The target is a universal stress protein from Burkholderiaceae.

Target sequence: MYKQILIALDGSKTSERVLNEAVKMARLTGGKIQAVYVVDKTPLFSYAGYYDPIALVDALRKDGRITLEKAEAACRQAGVACDAEMVETERLNEDVATTLQHCAERLGADLVILGTHGRRGVRRIVLGSVAERFVRFAQCPVLLVRGTEPEQAEQR

Starting minibinder sequence: GSASYQTFSLVFDLNGEEFTLFVRLLVDEDHPEEWRRKLAEHRDNYMAIMRGFPNSKVTLRPAEDADGNEIDRSLLDAQ

Structure prediction before any mutation:
């Protein structure tokens, strides 16, 4: 079990924690890491008249290449087998969560590791959009790794 | 029908860090032993893997159903 570990990376500090935990798991199980970066084009389909879509997509693709290259390097340094893949959302009604499900099914994942962003409660709604949706149709266990957010001063 | 998918959570404390494992299982209310067995298998598999890591301190909190209700450990440990 936990031999085909899919991780979703977005270039954030939370993604670095997701990668680190995936490497630890893979070393214990002898598993392989499937690192996926999703280029989310959904906002472009909704606001096409207000964006330079070529420049925005190119920036996302560049971020994805950098992120995946770092993931591959970390896996090599740890002696963990790793494949990296960049995928893009293709249609107006496809989102990051459904794209990840298609990857998990195609790759035969038996564990998916995702990050959350921010603190309990307030951050659940924003960070839960991908993870909350994904756990509702996931076909294998999903491990959530809590991310670190800059603390903001709040009145009490 | 009498069967539906539900998402359960297993919360682990590993060396002072909290991790949550979500498991989506088919719940047949006429056969509750089936999802309980599968949930216990996921719990035990994760714990067995984590115990293989030297100097790991892994503490498991009570499992929770989709509504956040704790599941009695004895129901998961039953044969």
């Amino acid at each position: 079990m936990y031999k085909q570990i899919l991780i979703a990376l977005d270039g954030s500090k939370t993604s670095e924690r997701v990668l680190n935990e995936a490497v630890k798991m893979a070393r214990l199980t002898g598993g392989k890491i499937q690192a996926v970066y999703v280029v989310d084009k959904t906002p472009l389909f909704s606001y096409a008249g207000y964006y330079d879509p070529i420049a925005l997509v190119d920036a996302l693709r560049k971020d994805g290449r950098i992120t995946l290259e770092k993931a591959e390097a970390a896996c090599r340094q740890a002696g963990v087998a790793c494949d990296a893949e960049m995928v893009e959302t293709e249609r107006l009604n496809e989102d990051v969560a459904t794209t990840l499900q298609h990857c998990a099914e195609r790759l035969g994942a038996d564990l998916v590791i995702l990050g959350t962003h921010g603190r309990r409660g307030v951050r659940r709604i924003v960070l839960g959009s991908v993870a909350e949706r994904f756990v509702r149709f996931a076909q294998c266990p999903v491990l959530l790794v809590r991310g670190t957010e800059p603390e903001q001063a709040e009145q009490r | 029908g009498s069967a539906s998918y539900q998402t359960f959570s297993l919360v682990f404390d590993l060396n002072g860090e909290e991790f949550t494992l979500f498991v989506r299982l088919l719940v047949d209310e006429d056969h509750p032993e089936e999802w309980r067995r599968k949930l216990a298998e996921h719990r035990d598999n994760y714990m067995a893997i984590m115990r293989g890591f030297p100097n790991s301190k892994v503490t498991l909190r009570p499992a929770e159903d989709a509504d956040g209700n704790e599941i009695d450990r004895s129901l998961l440990d039953a044969q």

Every structure and effect described here is a computed prediction, and none comes from a binding measurement.

## Candidate 1: Leu21Ser

Leu21, on the binder's second strand, rests against target Pro141 and Leu143. With Leu21Ser, predicted binding is greatly reduced, and the starting sequence remains the working design. The mutant cannot be placed reliably on the target. A small, polar serine probably fails to cover the nonpolar patch that leucine occupies.

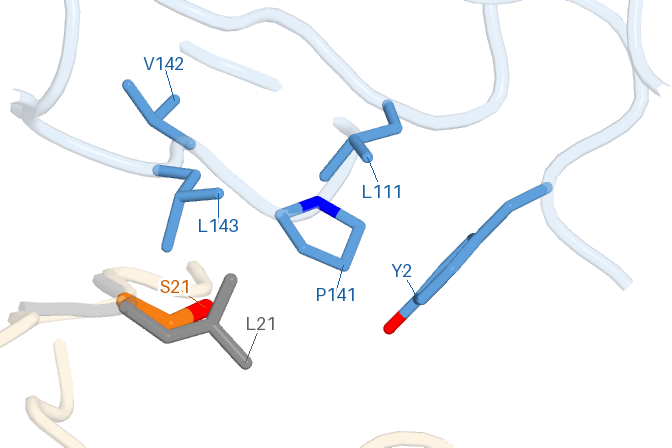
Leu21Ser, with the old side chain in gray, the new one in orange, and target Tyr2, Leu111, Pro141, Val142 and Leu143 in blue. Here and below, any dashes link polar atoms that lie close in one sampled model; the text counts only contacts that most of the models share.

## Candidate 2: Arg24Ile/Phe53Asn

Binder Arg24, on the second strand, hydrogen-bonds to the backbone of target Arg136 and touches target Phe137. Phe53, in a binder loop, contacts target Leu28. The double mutation is predicted to be very damaging and is dropped. No dependable pose emerges. Isoleucine's inability to make the side-chain hydrogen bond may contribute, but the two mutations cannot be judged separately.

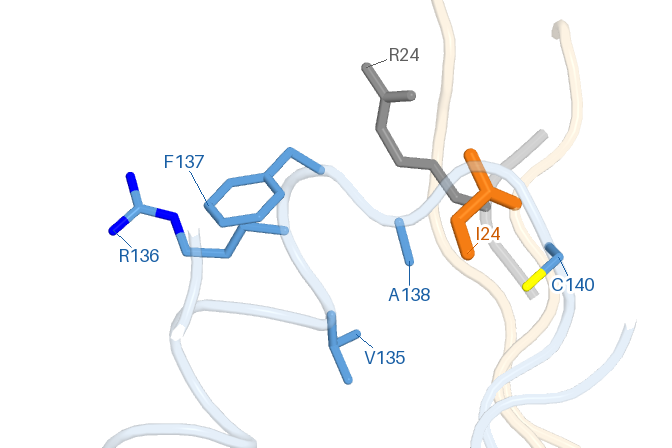
Arg24Ile beside target Val135, Arg136, Phe137, Ala138 and Cys140.

## Candidate 3: Phe22Leu

Phe22, on the binder's second strand, lies against target Val135 and Leu144, and its backbone pairs with that of target Val142. Computed binding goes up with Phe22Leu, which enters the working design.

Leucine keeps these contacts. Binder Thr20 now also leans on target Leu144, while binder Thr7 loses its hydrogen bond to the backbone of target Val135. A less bulky hydrophobic side chain may let the paired strands settle together more comfortably.

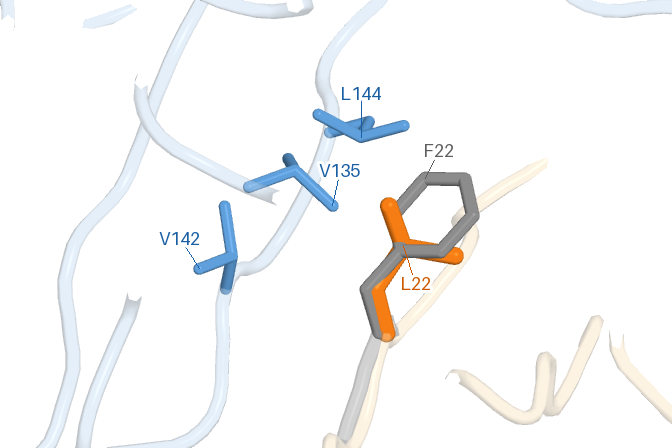
Phe22Leu with target Val135, Val142 and Leu144.

## Candidate 4: Thr20Glu/Arg24Glu

Binder Thr20 touches target Leu144 and shares a backbone hydrogen bond with it. Further along the strand, Arg24 contacts target Arg136 and Phe137 and bonds to the backbone of the former. Predicted affinity is far lower with the two glutamates, so neither is kept. The complex has no trustworthy arrangement. Possible causes are a charge placed beside a target leucine and the loss of arginine's hydrogen-bond donor.

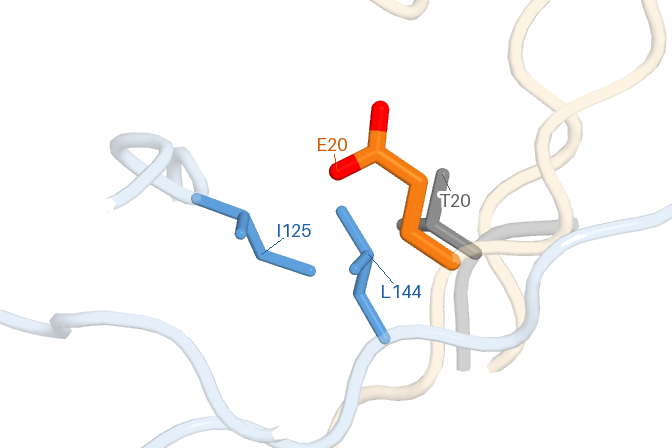
Thr20Glu near target Ile125 and Leu144.

## Candidate 5: Phe19Val

The ring of Phe19, on the binder's second strand, lies against Glu21 in a target helix. Phe19Val is predicted to be harmful and is set aside. Valine touches target Leu143 instead, and binder Thr20 and Arg24 lose their packing against target Leu144 and Arg136, respectively. The cost may come from this loosening along the strand in the present design, more than from losing the ring itself.

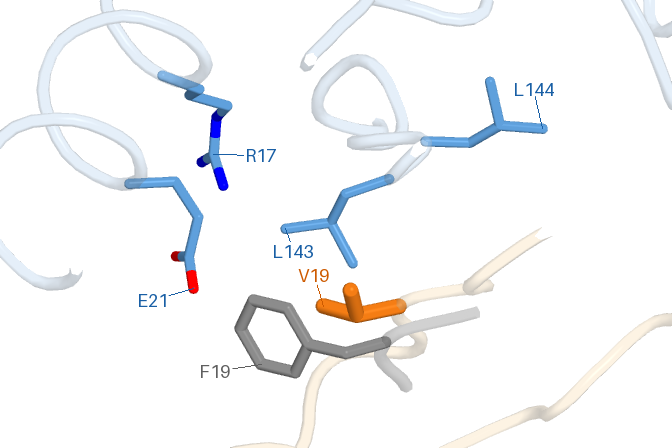
Phe19Val among target Arg17, Glu21, Leu143 and Leu144.

## Candidate 6: Glu17Asp/Leu21Asp

On the binder's second strand, Glu17 forms a salt bridge with target Arg17, and Leu21 covers target Pro141 and Leu143. Computed binding goes down sharply when both become aspartate, and the working design stays as it is.

The binder adopts a different pose. Its Asp17 pairs with target Lys62, while its Asp21 touches target Pro53 and Ala55 and hydrogen-bonds to the backbone of target Ile54, Ala55 and Leu56. As with serine, the original nonpolar patch probably disfavors a polar residue at binder position 21, though Glu17Asp may also contribute.

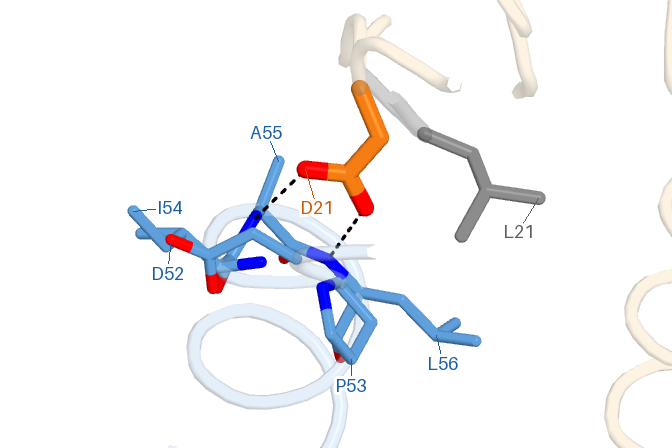
Leu21Asp with target Asp52, Pro53, Ile54, Ala55 and Leu56, the old binder superimposed on the new pose.

## Candidate 7: Gly16Glu

Gly16 sits in the binder loop just before the second strand and has no lasting contact with the target. Gly16Glu is predicted to be severely damaging and is discarded. No reliable pose is found, and contacts do not explain the result. The loop may need a backbone shape that glycine adopts more readily than other residues.

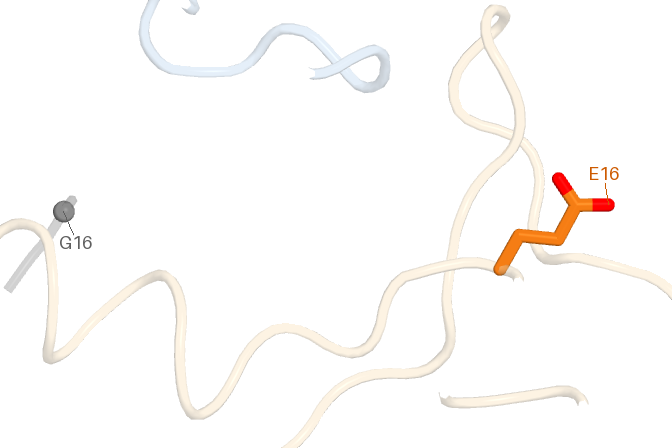
Gly16Glu superimposed on the earlier design's pose, with no target residue near enough to draw.

## Candidate 8: Gly52Arg/Phe53Asp

Gly52, at the end of the binder's first helix, only grazes target Leu28, while its neighbor Phe53 lies against target Lys24 and Leu28. Predicted binding is improved, and both mutations are carried forward.

Binder Arg52 hydrogen-bonds to the backbone of target Leu28, which binder Asp53 just brushes. Binder Met50 gains contact with that same leucine, and binder Ile49 loses contact with target Met25. The new bond and rearranged packing may outweigh the lost ring, but neither mutation can take the credit alone.

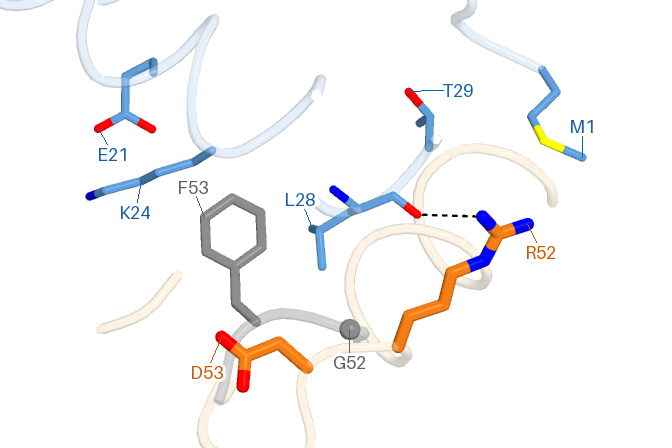
Gly52Arg/Phe53Asp with target Met1, Glu21, Lys24, Leu28 and Thr29.

## Candidate 9: Ala78Pro

Ala78, in the binder's second helix, makes no persistent contact with the target. Ala78Pro is predicted to be harmless, but is not adopted. Proline makes no such contact either. It often disrupts helices, yet so near the end of the chain there is probably little to disturb.

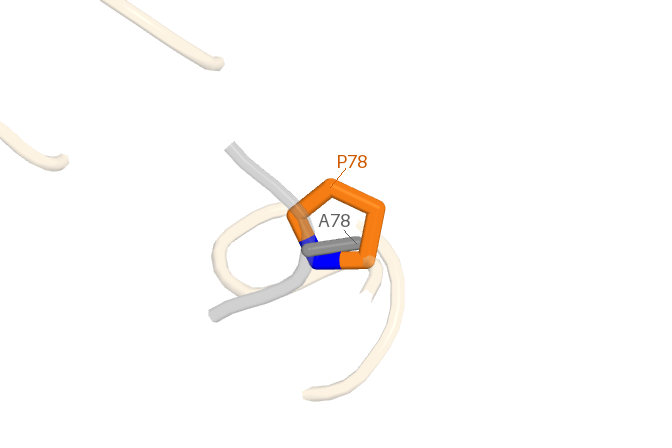
Ala78Pro, with no target residue close enough to show.

## Candidate 10: Ile49Val

From the binder's first helix, Ile49 meets target Tyr2, Leu28 and Thr29. Ile49Val leaves predicted binding essentially unchanged, and isoleucine stays. Valine reaches the same target residues, which suggests that a branched hydrophobic side chain one carbon smaller is sufficient.

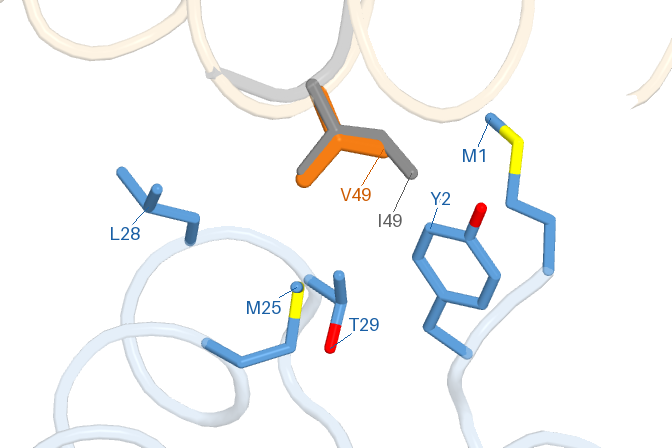
Ile49Val with target Met1, Tyr2, Met25, Leu28 and Thr29.

## Candidate 11: Arg24Lys

Binder Arg24 lies along target Arg136 and Phe137 and donates a hydrogen bond to the backbone of the former. Arg24Lys is predicted to be tolerated, and the working design keeps arginine. Lysine gives up the packing but bonds to the backbones of target Arg136 and Ala138. Either long, positively charged donor seems able to serve these carbonyl groups.

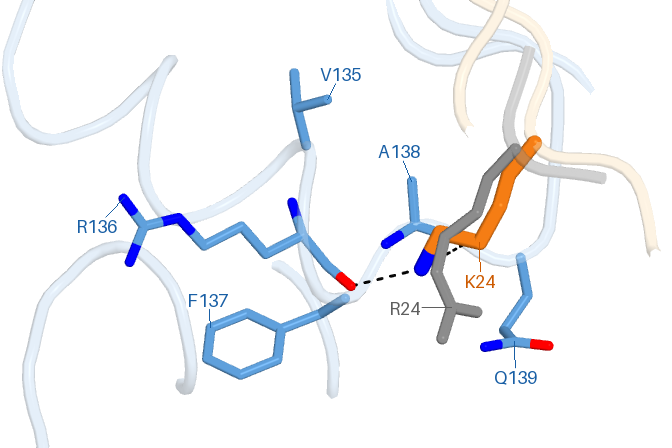
Arg24Lys beside target Val135, Arg136, Phe137, Ala138 and Gln139.

## Candidate 12: Tyr46Val

Tyr46, in the binder's first helix, contacts target Met25 and Leu143. Predicted affinity is about the same with Tyr46Val, which is not retained. Valine touches target Tyr2, binder Phe12 picks up target Leu143, and binder Met50 loses target Leu28. The hydrophobic contacts gained and lost appear to balance.

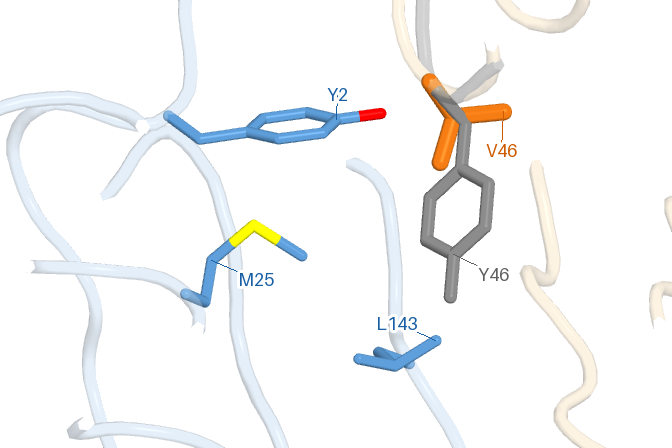
Tyr46Val with target Tyr2, Met25 and Leu143.

## Candidate 13: Val11Ile

Val11 belongs to the binder's first strand and has no consistent partner on the target. Val11Ile is predicted to be advantageous and joins the working design. Isoleucine has no such partner either, so the contacts leave the gain unexplained. Its extra carbon might improve packing within the binder.

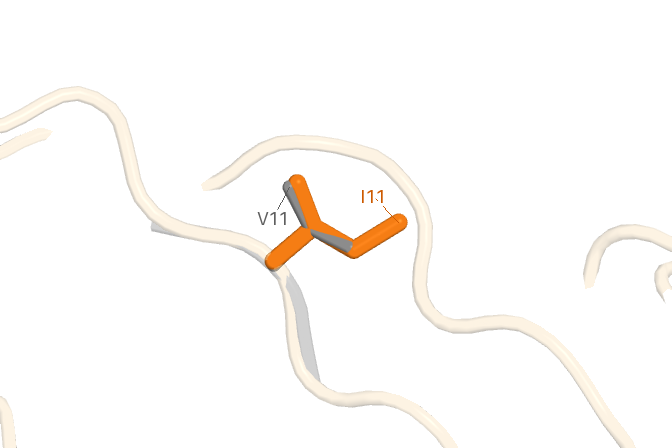
Val11Ile, with no target residue within drawing range.

## Candidate 14: Glu18Met

Glu18, on the binder's second strand, makes a salt bridge with target Arg146. Computed binding holds about level with Glu18Met, and glutamate remains. Methionine only skims that arginine. The salt bridge may be worth little overall, as is common when water competes for surface charges.

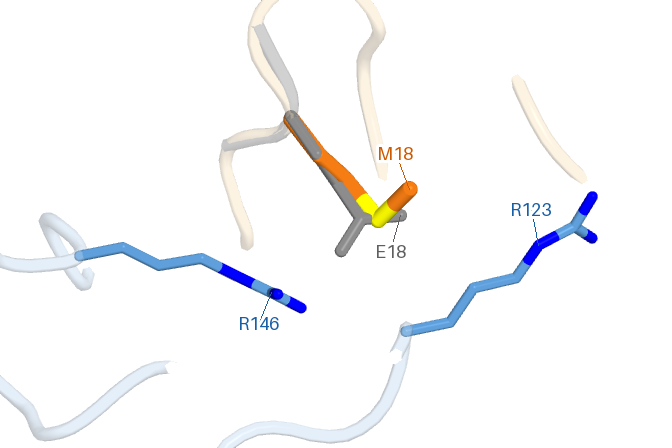
Glu18Met near target Arg123 and Arg146.

## Candidate 15: Phe19Val

In the current working design, binder Phe19 touches both Glu21 and Leu143 of the target. Phe19Val is predicted to be tolerated here, though it is not taken up.

Valine keeps the contact with target Leu143. Binder Thr20 again loses its packing against target Leu144, but binder Glu17 is no longer near the like charge of target Glu21. Binder Met50 trades target Met25 for Lys24, and binder Asp53 settles against target Leu28. These shifts may offset the cost seen in candidate 5, suggesting that the effect depends on the rest of the binder.

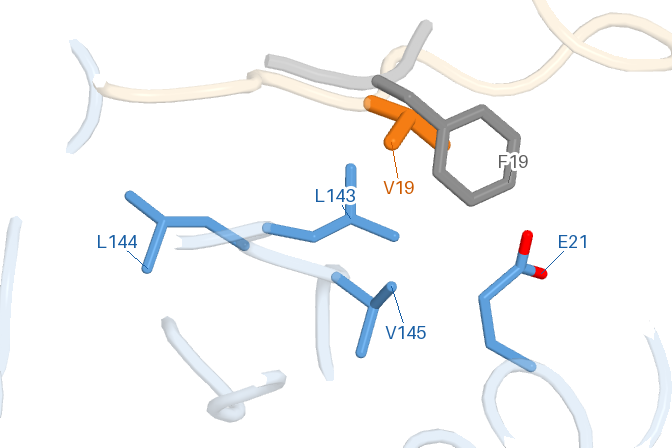
Phe19Val among target Glu21, Leu143, Leu144 and Val145.

## Candidate 16: Leu22Ala

Binder Leu22 contacts target Val135 and Leu144 and pairs through its backbone with target Val142. With Leu22Ala, predicted binding is about unchanged, so leucine stays.

Alanine loses target Leu144 but keeps the other interactions. Binder Thr7 regains its bond to the backbone of target Val135, binder Asp53 meets target Leu28, and binder Arg24 loses packing against target Arg136. Together with Phe22Leu, this suggests that leaving room for strand pairing matters more here than side-chain bulk.

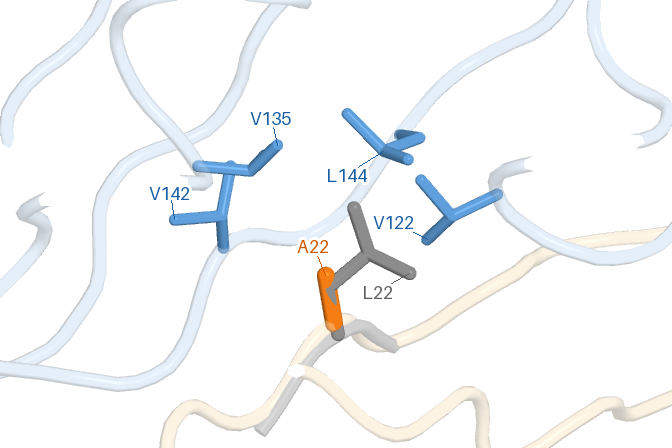
Leu22Ala with target Val122, Val135, Val142 and Leu144.

## Candidate 17: Tyr46Val

With Val11Ile in place, binder Tyr46 rests against target Met25. Tyr46Val is predicted to be harmless in this setting too, and the working design is left alone. As before, valine meets target Tyr2, binder Phe12 reaches target Leu143, and binder Met50 leaves target Leu28. Nearby nonpolar groups can apparently make up for the ring.

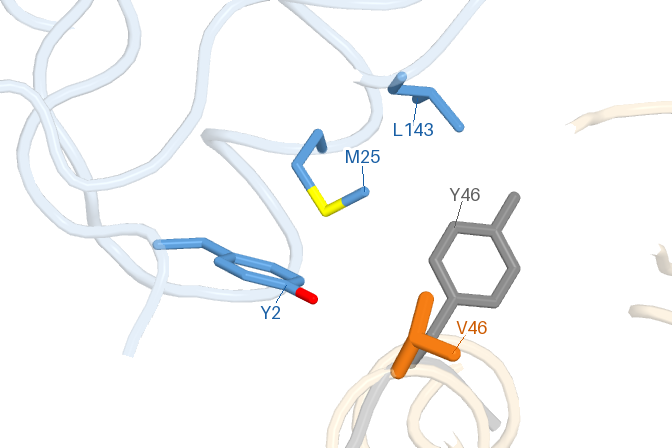
Tyr46Val beside target Tyr2, Met25 and Leu143.

## Candidate 18: His42Met/Arg52Tyr

Both positions are in the binder's first helix, where His42 touches target Pro141 and Arg52 bonds to the backbone of target Leu28. Predicted affinity is much lower, and the pair is rejected.

Binder Met42 still touches target Pro141, but binder Tyr52 has no stable contact. Binder Leu22 adds packing against target Val142, and binder Asp65 comes up against target Glu132, a like charge. The lost hydrogen bond and this repulsion are plausible causes, although neither mutation is tested alone.

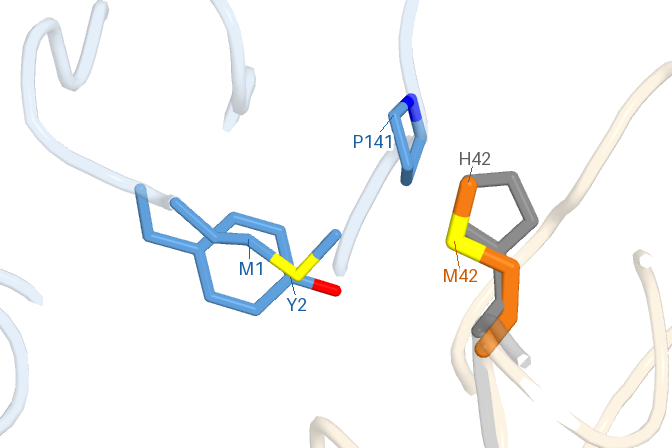
His42Met with target Met1, Tyr2 and Pro141.

## Candidate 19: Tyr46Asp

Binder Tyr46 lies against target Met25. Computed binding goes down with Tyr46Asp, so tyrosine is kept. Aspartate touches and hydrogen-bonds to target Tyr2, while binder Met50 loses both target Met25 and Leu28. Since valine is tolerated, the likely problem is charge in a nonpolar neighborhood, a cost the new hydrogen bond seems unable to repay.

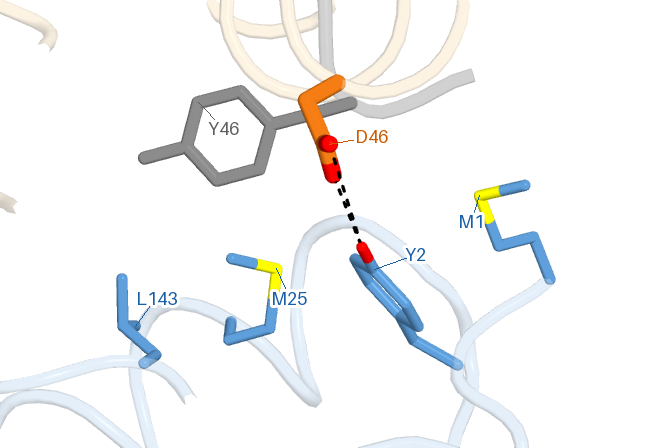
Tyr46Asp with target Met1, Tyr2, Met25 and Leu143.

## The resulting design

The best design overall is candidate 13, which carries Val11Ile/Phe22Leu/Gly52Arg/Phe53Asp. Its predicted binding is greatly improved over the start, and its interface is modelled with confidence.

Final sequence: GSASYQTFSLIFDLNGEEFTLLVRLLVDEDHPEEWRRKLAEHRDNYMAIMRRDPNSKVTLRPAEDADGNEIDRSLLDAQ

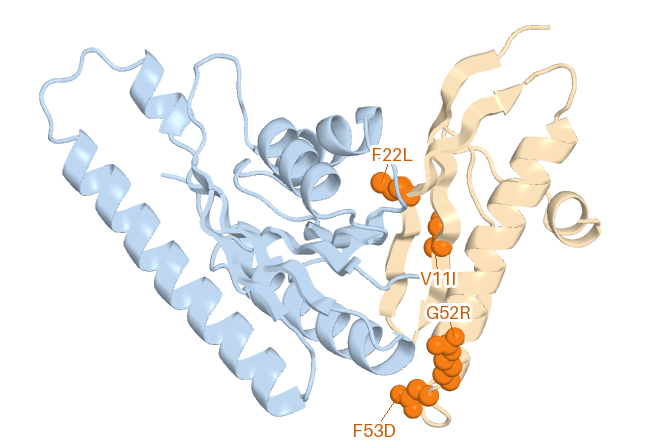
The whole final complex, with the target in pale blue, the binder in pale orange and the side chains that differ from the start as orange spheres.

## What this target wants from a binder

The predictions favor a binder strand that pairs with the target's strand, through backbone hydrogen bonds from binder positions 20 and 22 to target Leu144 and Val142. Between them, position 21 calls for a hydrophobic residue such as leucine over target Pro141 and Leu143. At binder position 22, leucine is preferred to phenylalanine, and alanine does about as well as leucine. Position 24 suits arginine or lysine, donating to the backbone around target Arg136. Phenylalanine is the safer choice at binder position 19, since valine is tolerated in only one of two settings.

On the binder's first helix, the predictions favor nonpolar side chains at positions 46, 49 and 50, facing target Tyr2, Met25, Leu28 and Thr29, with valine sufficient at either 46 or 49. They also favor binder Arg52 and Asp53 as a pair, the arginine reaching the backbone of target Leu28. Away from direct contact, the binder does better with isoleucine than valine at position 11, and with glycine kept at 16.

The binder changes to avoid, as predicted, are serine at 21, aspartate at 46 and glutamate at 16. Arg24Ile/Phe53Asn, Thr20Glu/Arg24Glu, Glu17Asp/Leu21Asp and His42Met/Arg52Tyr are all strongly disfavored as pairs. Overall, the predictions favor keeping the target's nonpolar patches covered and its exposed backbone hydrogen-bonded, while the salt bridge from binder Glu18 appears dispensable.